# A nanobody against a GIY-YIG nuclease family protein

A tryptophan on one of the target's helices is the landmark of this site. Leucines, an isoleucine and a methionine offer further nonpolar surface, while arginines and lysines supply positive charge. The target is a GIY-YIG nuclease family protein, possibly a single domain of it, and the binder is a nanobody.

Target sequence: MQEFAQLTAFCGAEGCENVTHVSALYCVGCREKYLEKALARFPEPPKGKTWIYFMRSGEDGPIKIGQSIDPTERAVYLQTGSAEKLWIETAMLGAPEIEGRLHARFIKHRIRGEWFKPAPDIQALIVWAKKAEKEARRKRLEIAMGSDIFDSK

Starting nanobody: QVQLQESGGGLVQPGGSLRLSCSASGSLSSDAIMGWYRQALGKQRELVANINSDGNALYIDSVKGRFTISRDNAKNMVYLQMNSLKPEDTAVYFCNAEALILVEFLDFEDYWGQGTQVTVSS

Backbone model:
């Protein structure tokens, strides 16, 4: 009878060469990465993608449509030069070129530079994007906190 | 699938008028931007006018005051009324619909008709 002395298997994460207990889906290192991503609002984007974000300046104020690998940090950076409170309403993943297409789509609402009036069509897109952000975050949390990460017992 | 079909092109004298129509079939999202582009012989395709689902229109400067874009959401139609036509308006006119999609990433999906010829000649 074959002995069970080898109770390890390769980590289930794509491209990971670590081993883990056969009952675990991921190694400790990959599991920590998944938890970090699940807890972050805007985790590091996949290669070739960026966060296309909508930033608000003051209550009911203008909307900046921009891109950043870290929208939260971008808002903090810009805050030091602004009298109004700045925050990220939401962000969606996309190729960098999508920012320019959104600027073109909303050109008649542009105030200056990358800032736009909070017109109904922009507000509707923000509502749609917030639903998508909430769903994406919920999926990341389910993966991080579900039995797949802790493995079935 | 979304399919766009233009009609209403033809030959007209300078100063004349034409009305282009574009019908959209299939599952086009209600927030899509619809519009008209044109391509003259030997030139790049250029925007003429577009209109959002709320009826807000945008025109290039060379057609302002002469062309009017309108939309009938109930019939899934977009129209371009072209008045005071000039020889430089001669081109193939294409209907366009631009939709935002979110499958895994935010992207734009563009739909095009086959085009209708407008010729302004005496």
């Amino acid at each position: 009878m074959q002995e069970f002395a080898q109770l390890t298997a390769f980590c289930g994460a794509e491209g990971c060469e670590n081993v883990t207990h056969v009952s675990a889906l991921y190694c400790v290192g990959c599991r920590e990465k998944y938890l970090e991503k699940a807890l972050a609002r805007f985790p590091e984007p996949p290669k070739g993608k960026t966060w296309i974000y909508f930033m608000r300046s003051g209550e009911d104020g203008p909307i900046k449509i921009g891109q950043s690998i870290d929208p939260t940090e971008r808002a903090v950076y810009l805050q030091t030069g602004s009298a109004e409170k700045l925050w990220i309403e939401t962000a969606m993943l996309g190729a960098p070129e999508i920012e320019g297409r959104l600027h073109a789509r909303f050109i008649k609402h542009r105030i200056r530079g990358e800032w736009f009036k909070p017109a109904p069509d922009i507000q509707a897109l923000i509502v749609w994007a917030k639903k998508a952000e909430k769903e994406a975050r919920r999926k990341r949390l389910e993966i991080a906190m579900g039995s797949d990460i802790f493995d079935s017992k | 699938q979304v399919q766009l079909q233009e009609s209403g092109g033809g030959l007209v004298q300078p100063g004349g008028s034409l009305r282009l129509s574009c019908s959209a079939s299939g599952s086009l999202s209600s927030d899509a931007i619809m519009g008209w582009y044109r391509q003259a012989l030997g030139k790049q395709r250029e925007l003429v006018a577009n209109i959002n689902s709320d009826g807000n229109a945008l025109y290039i400067d060379s057609v302002k005051g002469r062309f009017t874009i309108s939309r009938d959401n109930a019939k899934n139609m977009v129209y371009l009324q072209m008045n005071s036509l000039k020889p430089e308006d001669t081109a193939v006119y294409f209907c366009n619909a631009e939709a935002l999609i979110l499958v895994e990433f935010l992207d734009f999906e563009d739909y095009w008709g086959q085009g209708t010829q407008v010729t302004v000649s005496s």

All structures and binding effects described here are computed predictions, with no experimental measurement behind them. Residues are numbered sequentially along each chain, without an antibody numbering scheme. Substitutions are always in the binder, and each mutant is compared with the template, the best design up to that point.

## CDR3 and the target strand

In the starting model, the binder's Phe105 and Leu106 lie against the target strand containing Met92 and Leu93. The binder's Glu98 and Asp110 form salt bridges to a helix bearing the target's Arg101 and Arg105.

The mutant Asp31Lys/Phe105Leu/Asp107Thr scores far below the template and has no reliable binding pose. The binder's Phe105 packs against target Lys49 and Leu93, whereas both aspartates only graze the target. Losing the ring may matter, as may adding positive charge near target Arg105.

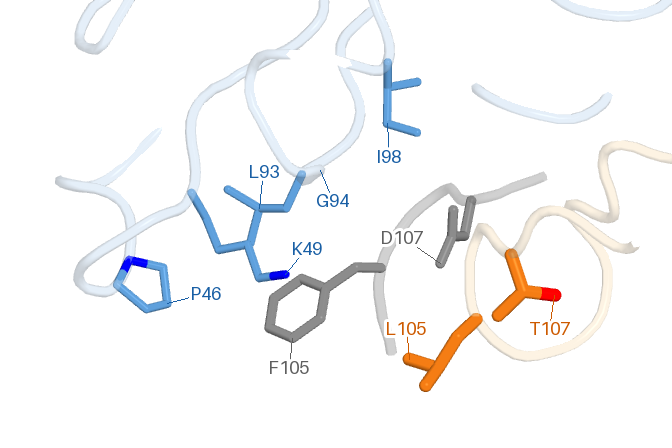
Phe105Leu/Asp107Thr overlaid on the template pose near target Lys49, Leu93 and Ile98, with old side chains gray, new ones orange and target residues blue. These views use one predicted model apiece and draw its polar contacts as dashes; the description keeps to bonds found in a majority of the models.

Leu58Met/Leu106Ala/Asp107Pro also falls far below the template, with no dependable pose. The binder's Leu58 has no steady contact to lose, but its Leu106 touches target Met92, Ile98 and Trp128 and makes a backbone hydrogen bond with Leu93. Alanine would leave that space underfilled, and an adjacent proline could distort the loop.

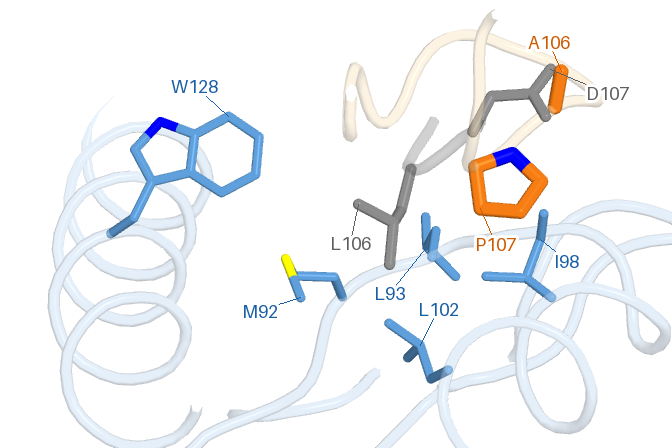
Leu106Ala/Asp107Pro overlaid on the template pose beside target Met92, Leu93, Ile98 and Trp128.

Phe108Tyr/Asp110Lys scores far below the template, and its placement is uncertain. The binder's Phe108 normally rests on target Ile98, Arg101, Leu102 and Arg105, and its Asp110 pairs with Arg101. Tyrosine adds only a hydroxyl, whereas lysine turns an attraction into a likely repulsion, making the charge reversal the stronger suspect.

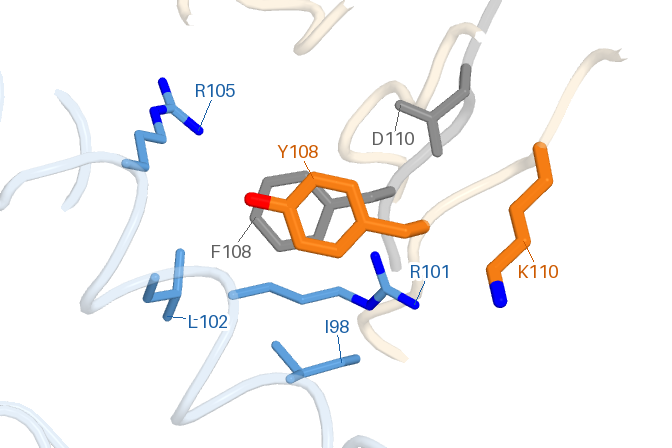
Phe108Tyr/Asp110Lys with target Ile98, Arg101, Leu102 and Arg105.

With Phe105Leu/Asp107Thr, the design again scores far below the template and cannot be placed with confidence. The lysine at binder position 31 is therefore not needed for the earlier loss. This pair suffices, although it does not separate the missing ring from the missing acid near target Ile98.

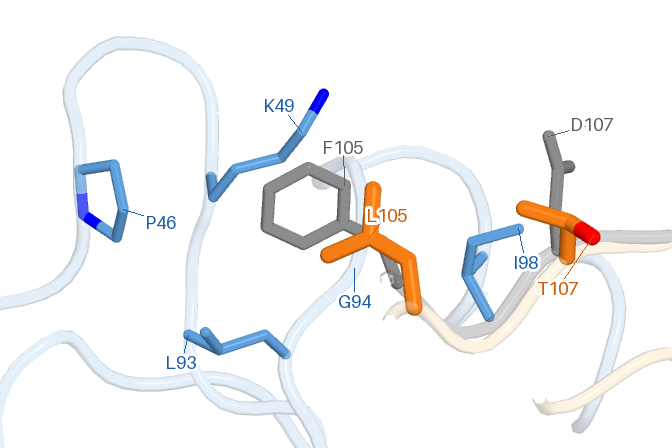
Phe105Leu/Asp107Thr near target Pro46, Lys49, Leu93 and Ile98.

Asp31Ser/Leu58Tyr/Phe105Tyr scores above the template and replaces it. The binder's Tyr105 keeps the ring's packing on target Lys49 and Leu93. Its Ser31 gains a hydrogen bond, involving the backbone, with target Arg105, and its Tyr58 reaches target Ile107. These additions may outweigh the contacts lost between binder Leu100 and target Leu102, and between binder Leu106 and target Trp128.

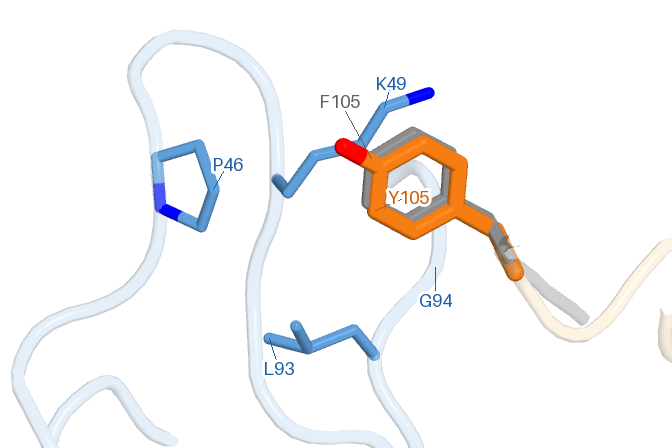
Phe105Tyr beside target Pro46, Lys49, Leu93 and Gly94.

## Around the target's tryptophan

Ile101Tyr/Leu102Tyr/Phe108Tyr scores below the template, in a shifted pose. Binder positions 101 and 102 both lose touch with target Trp128, although the new Tyr102 hydrogen-bonds to the backbone of target Leu93. The binder's Tyr108 keeps target Arg101 and Leu102 but gives up Ile98 and Arg105, and its Glu98 loses the salt bridge to Arg101. The new contacts, including one from binder Leu106 to Trp128, apparently do not compensate.

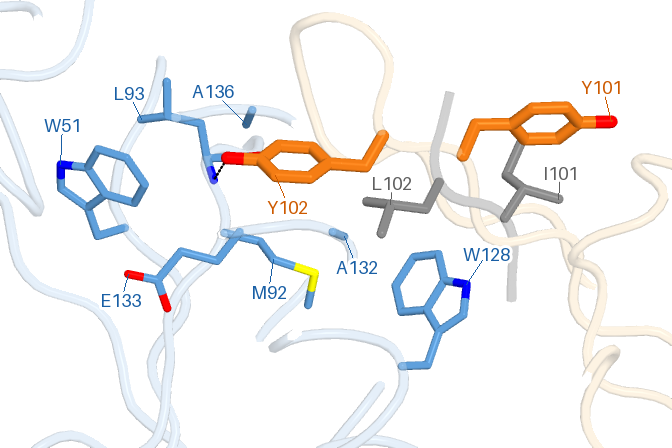
Ile101Tyr/Leu102Tyr among target Met92, Leu93, Trp128 and Ala132.

Glu98Trp/Leu102Val/Leu106Trp scores about level with the template, which is retained. The pose shifts, and the binder's Trp106 spans target Met92, Ile98, Leu102, Leu125 and Trp128, where leucine packed only on Ile98. In exchange, binder position 98 trades its salt bridges to both arginines for packing, and the smaller Val102 keeps only target Trp128. Gains and losses plausibly cancel.

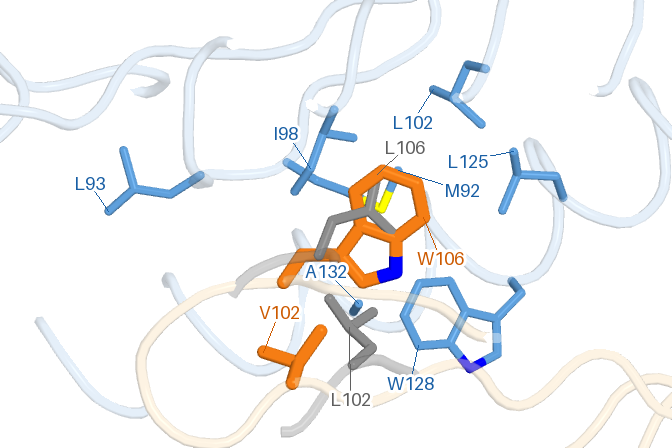
Leu102Val/Leu106Trp with target Met92, Ile98, Leu102, Leu125 and Trp128.

Tyr58Met/Tyr105Arg/Asp110Pro scores far below the template and yields no credible pose. It removes the binder rings that pack on target Ile107 and on Lys49 and Leu93, along with a salt bridge to Arg101. The introduced arginine would also sit near target Lys49, a probable clash of like charges.

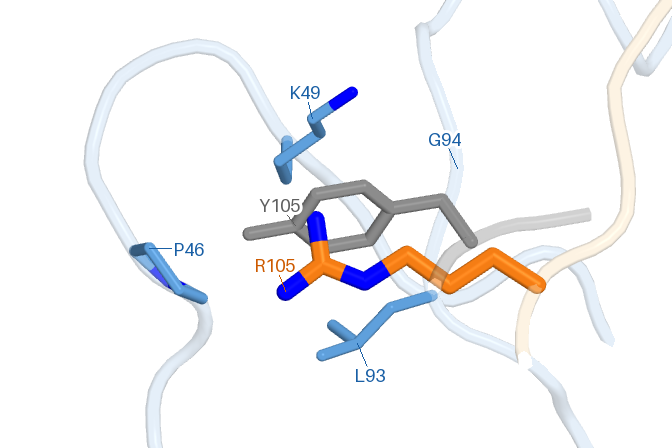
Tyr105Arg near target Pro46, Lys49 and Leu93.

For Tyr105Leu/Leu106Lys, the score is far below the template and the pose is again undetermined. The binder loses its ring against target Lys49 and Leu93, and a charged side chain replaces the leucine on target Ile98. Burying a lysine without a partner is generally costly, but either substitution could be responsible.

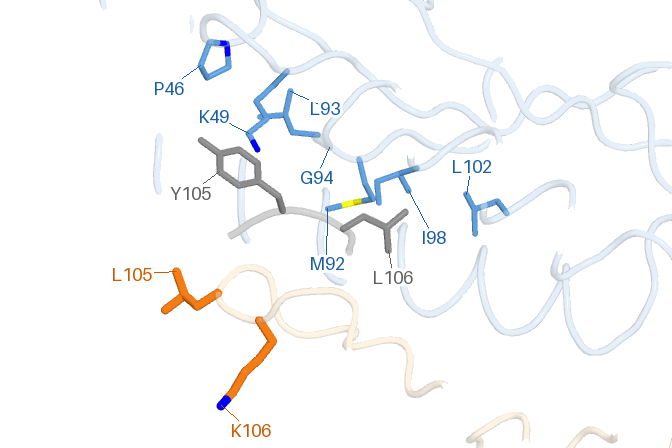
Tyr105Leu/Leu106Lys overlaid on the template pose by target Lys49, Met92, Leu93 and Ile98.

## CDR1, CDR2 and the central arginines

Ile33Val/Asn56Asp scores above the template and is carried forward. The binder's Val33 packs on target Arg105 just as isoleucine did. Its Asp56 loses the asparagine's hydrogen bond with target Lys108 and only brushes His109. The contacts do not explain the gain, though extra negative charge may suit this basic surface.

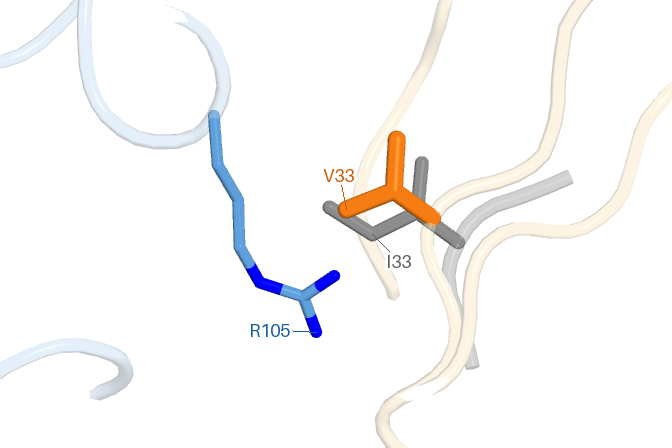
Ile33Val next to target Arg105.

Ser31Asn/Val33Leu/Leu102Lys comes out far below the template. The binder's Leu33 still packs on target Arg105, but its Asn31 lacks the serine's hydrogen bond there. Its Lys102 keeps target Trp128 while losing Met92 and Ala132. Nearby, binder Leu100 loses target Arg105 and Trp128, and binder Asn52 loses its hydrogen bond to target Asp121, suggesting a general loosening.

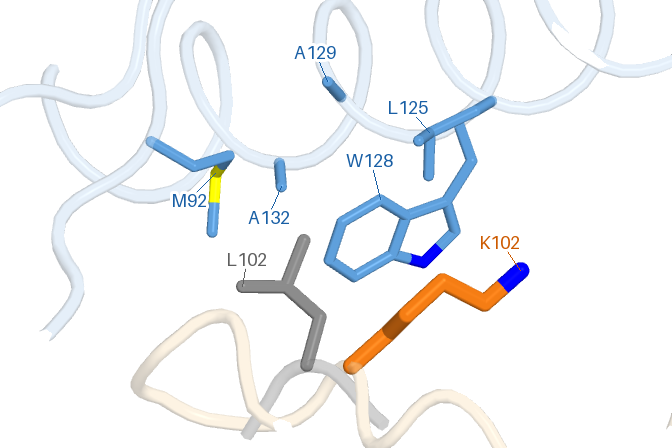
Leu102Lys beside target Met92, Trp128 and Ala132.

Val33Ile/Glu98Leu/Leu106Phe scores above the template and takes its place. The binder's Phe106 adds target Trp128 to the packing on Met92 and Ile98, keeping the backbone bond with Leu93. Its Leu98 gives up the salt bridges to both target arginines, so these are not indispensable.

The pose also shifts. The restored binder Ile33 moves from target Arg105 to Ala124 and Leu125. In the binder framework, Tyr37 now hydrogen-bonds to target Arg105 and Asp121, and Gln44 packs on target Lys108. The hydrogen bonds from binder Ser31 and Asn52 disappear, as does the contact of binder Tyr58 with target Ile107. Fuller nonpolar packing may contribute, but no substitution is isolated.

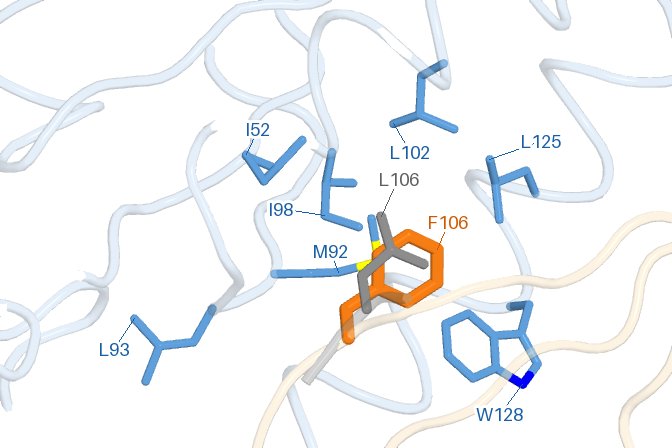
Leu106Phe among target Met92, Leu93, Ile98 and Trp128.

## CDR3 against the helices

Leu100Met/Phe108Leu scores far below the template. The binder's Met100 preserves the contacts with target Leu125 and Trp128. Its Leu108 keeps the backbone hydrogen bond with target Arg101 and the packing on target Leu102, but no longer packs on Arg101 or Arg105. A flat ring can lie along arginine side chains as leucine cannot, so its removal is the likelier cause.

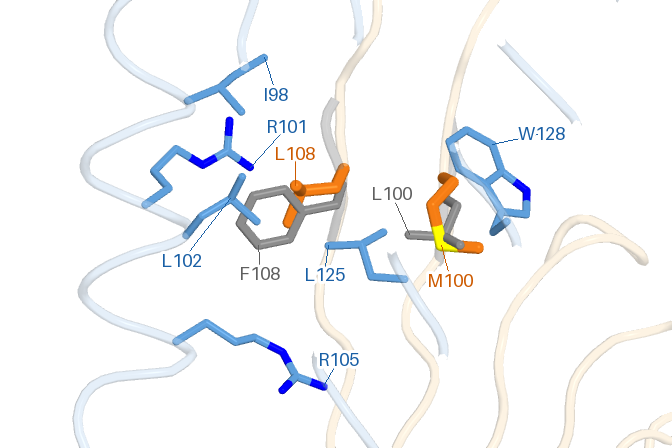
Leu100Met/Phe108Leu with target Arg101, Leu102, Arg105, Leu125 and Trp128.

Leu100Arg/Phe106His/Phe108Arg drops far below the template, leaving no trustworthy pose. All three original side chains pack on the target, together covering Met92, Ile98, Leu102, Leu125 and Trp128. Polar replacements probably suit this surface poorly, and an arginine at binder position 108 would face the target's own Arg101 and Arg105.

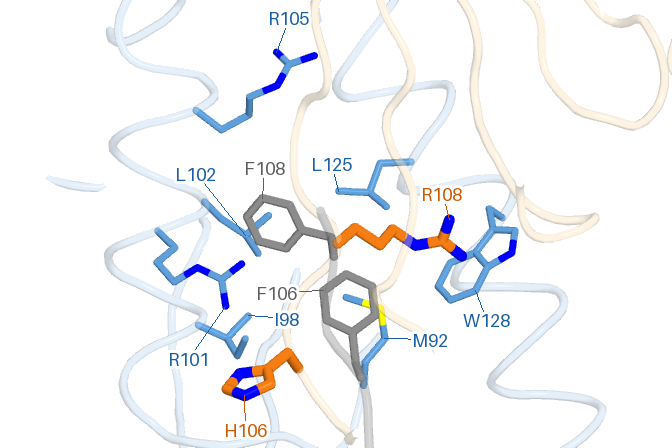
Phe106His/Phe108Arg overlaid on the template pose near target Met92, Ile98, Arg101, Arg105 and Trp128.

Asn50Ile/Leu100Tyr/Leu102Asp scores below the template despite similar contacts. The binder's Tyr100 still meets target Leu125 and Trp128, and its Asp102 still touches Trp128. Its Ile50 packs on target Asp121, which asparagine only skimmed. The penalty may come from mismatched chemistry, since two of these contacts now set a carboxylate against a nonpolar group.

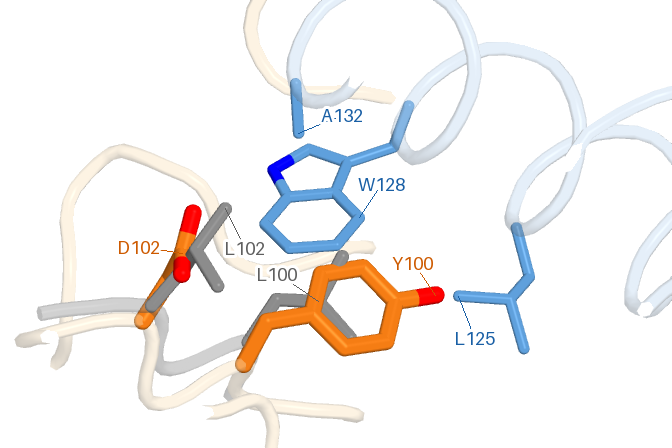
Leu100Tyr/Leu102Asp against target Leu125, Trp128 and Ala132.

Leu98Phe/Tyr105Gly/Asp110Pro scores far below the template, with no well-defined pose. The binder's Leu98 has little contact to lose. Glycine, however, removes the ring lying on target Pro46, Lys49 and Leu93, and proline removes an acid that by now pairs with target Arg105. Both could also disturb the loop's shape.

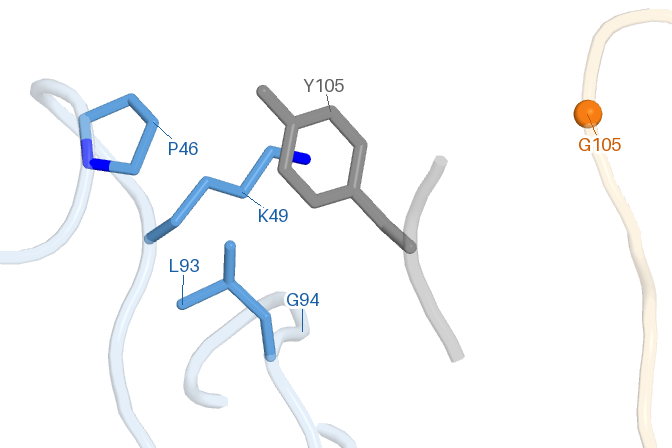
Tyr105Gly overlaid on the template pose beside target Pro46, Lys49 and Leu93.

## The assembled interface

The best design carries Asp31Ser/Asn56Asp/Leu58Tyr/Glu98Leu/Phe105Tyr/Leu106Phe. It scores far above the starting nanobody, and its interface is predicted with confidence.

Final nanobody: QVQLQESGGGLVQPGGSLRLSCSASGSLSSSAIMGWYRQALGKQRELVANINSDGDAYYIDSVKGRFTISRDNAKNMVYLQMNSLKPEDTAVYFCNALALILVEYFDFEDYWGQGTQVTVSS

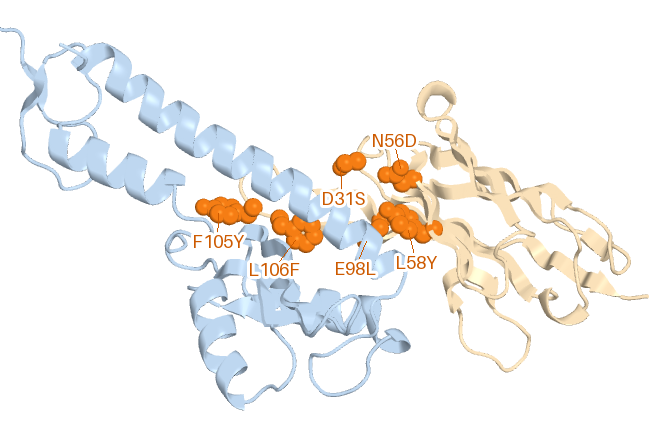
The final complex, with the target pale blue, the binder pale orange and side chains that differ from the start shown as orange spheres.

The predictions favor an interface carried by three aromatic residues in the binder's CDR3. Position 105 suits tyrosine or phenylalanine, lying on target Lys49 and Leu93. Position 106 suits a large hydrophobic side chain, best represented by phenylalanine, which reaches target Met92, Ile98 and Trp128 while its backbone pairs with Leu93. Position 108 favors phenylalanine across target Arg101, Leu102 and Arg105. Leucines at binder positions 100 and 102 complete the cover on target Trp128.

Around this core, the models favor acids facing the target's basic residues. Binder Asp107 pairs with Arg101, Asp110 with Arg105, and Asp54 with Lys131. Binder Tyr37 and Asn96 add hydrogen bonds to target Arg105, and binder position 98 need not be acidic.

The predictions disfavor losing the rings at binder positions 105 and 108, placing charge or small side chains on the nonpolar patch, and replacing binder Asp107 or Asp110. Because every mutant combines substitutions, these preferences are inferences from recurring patterns.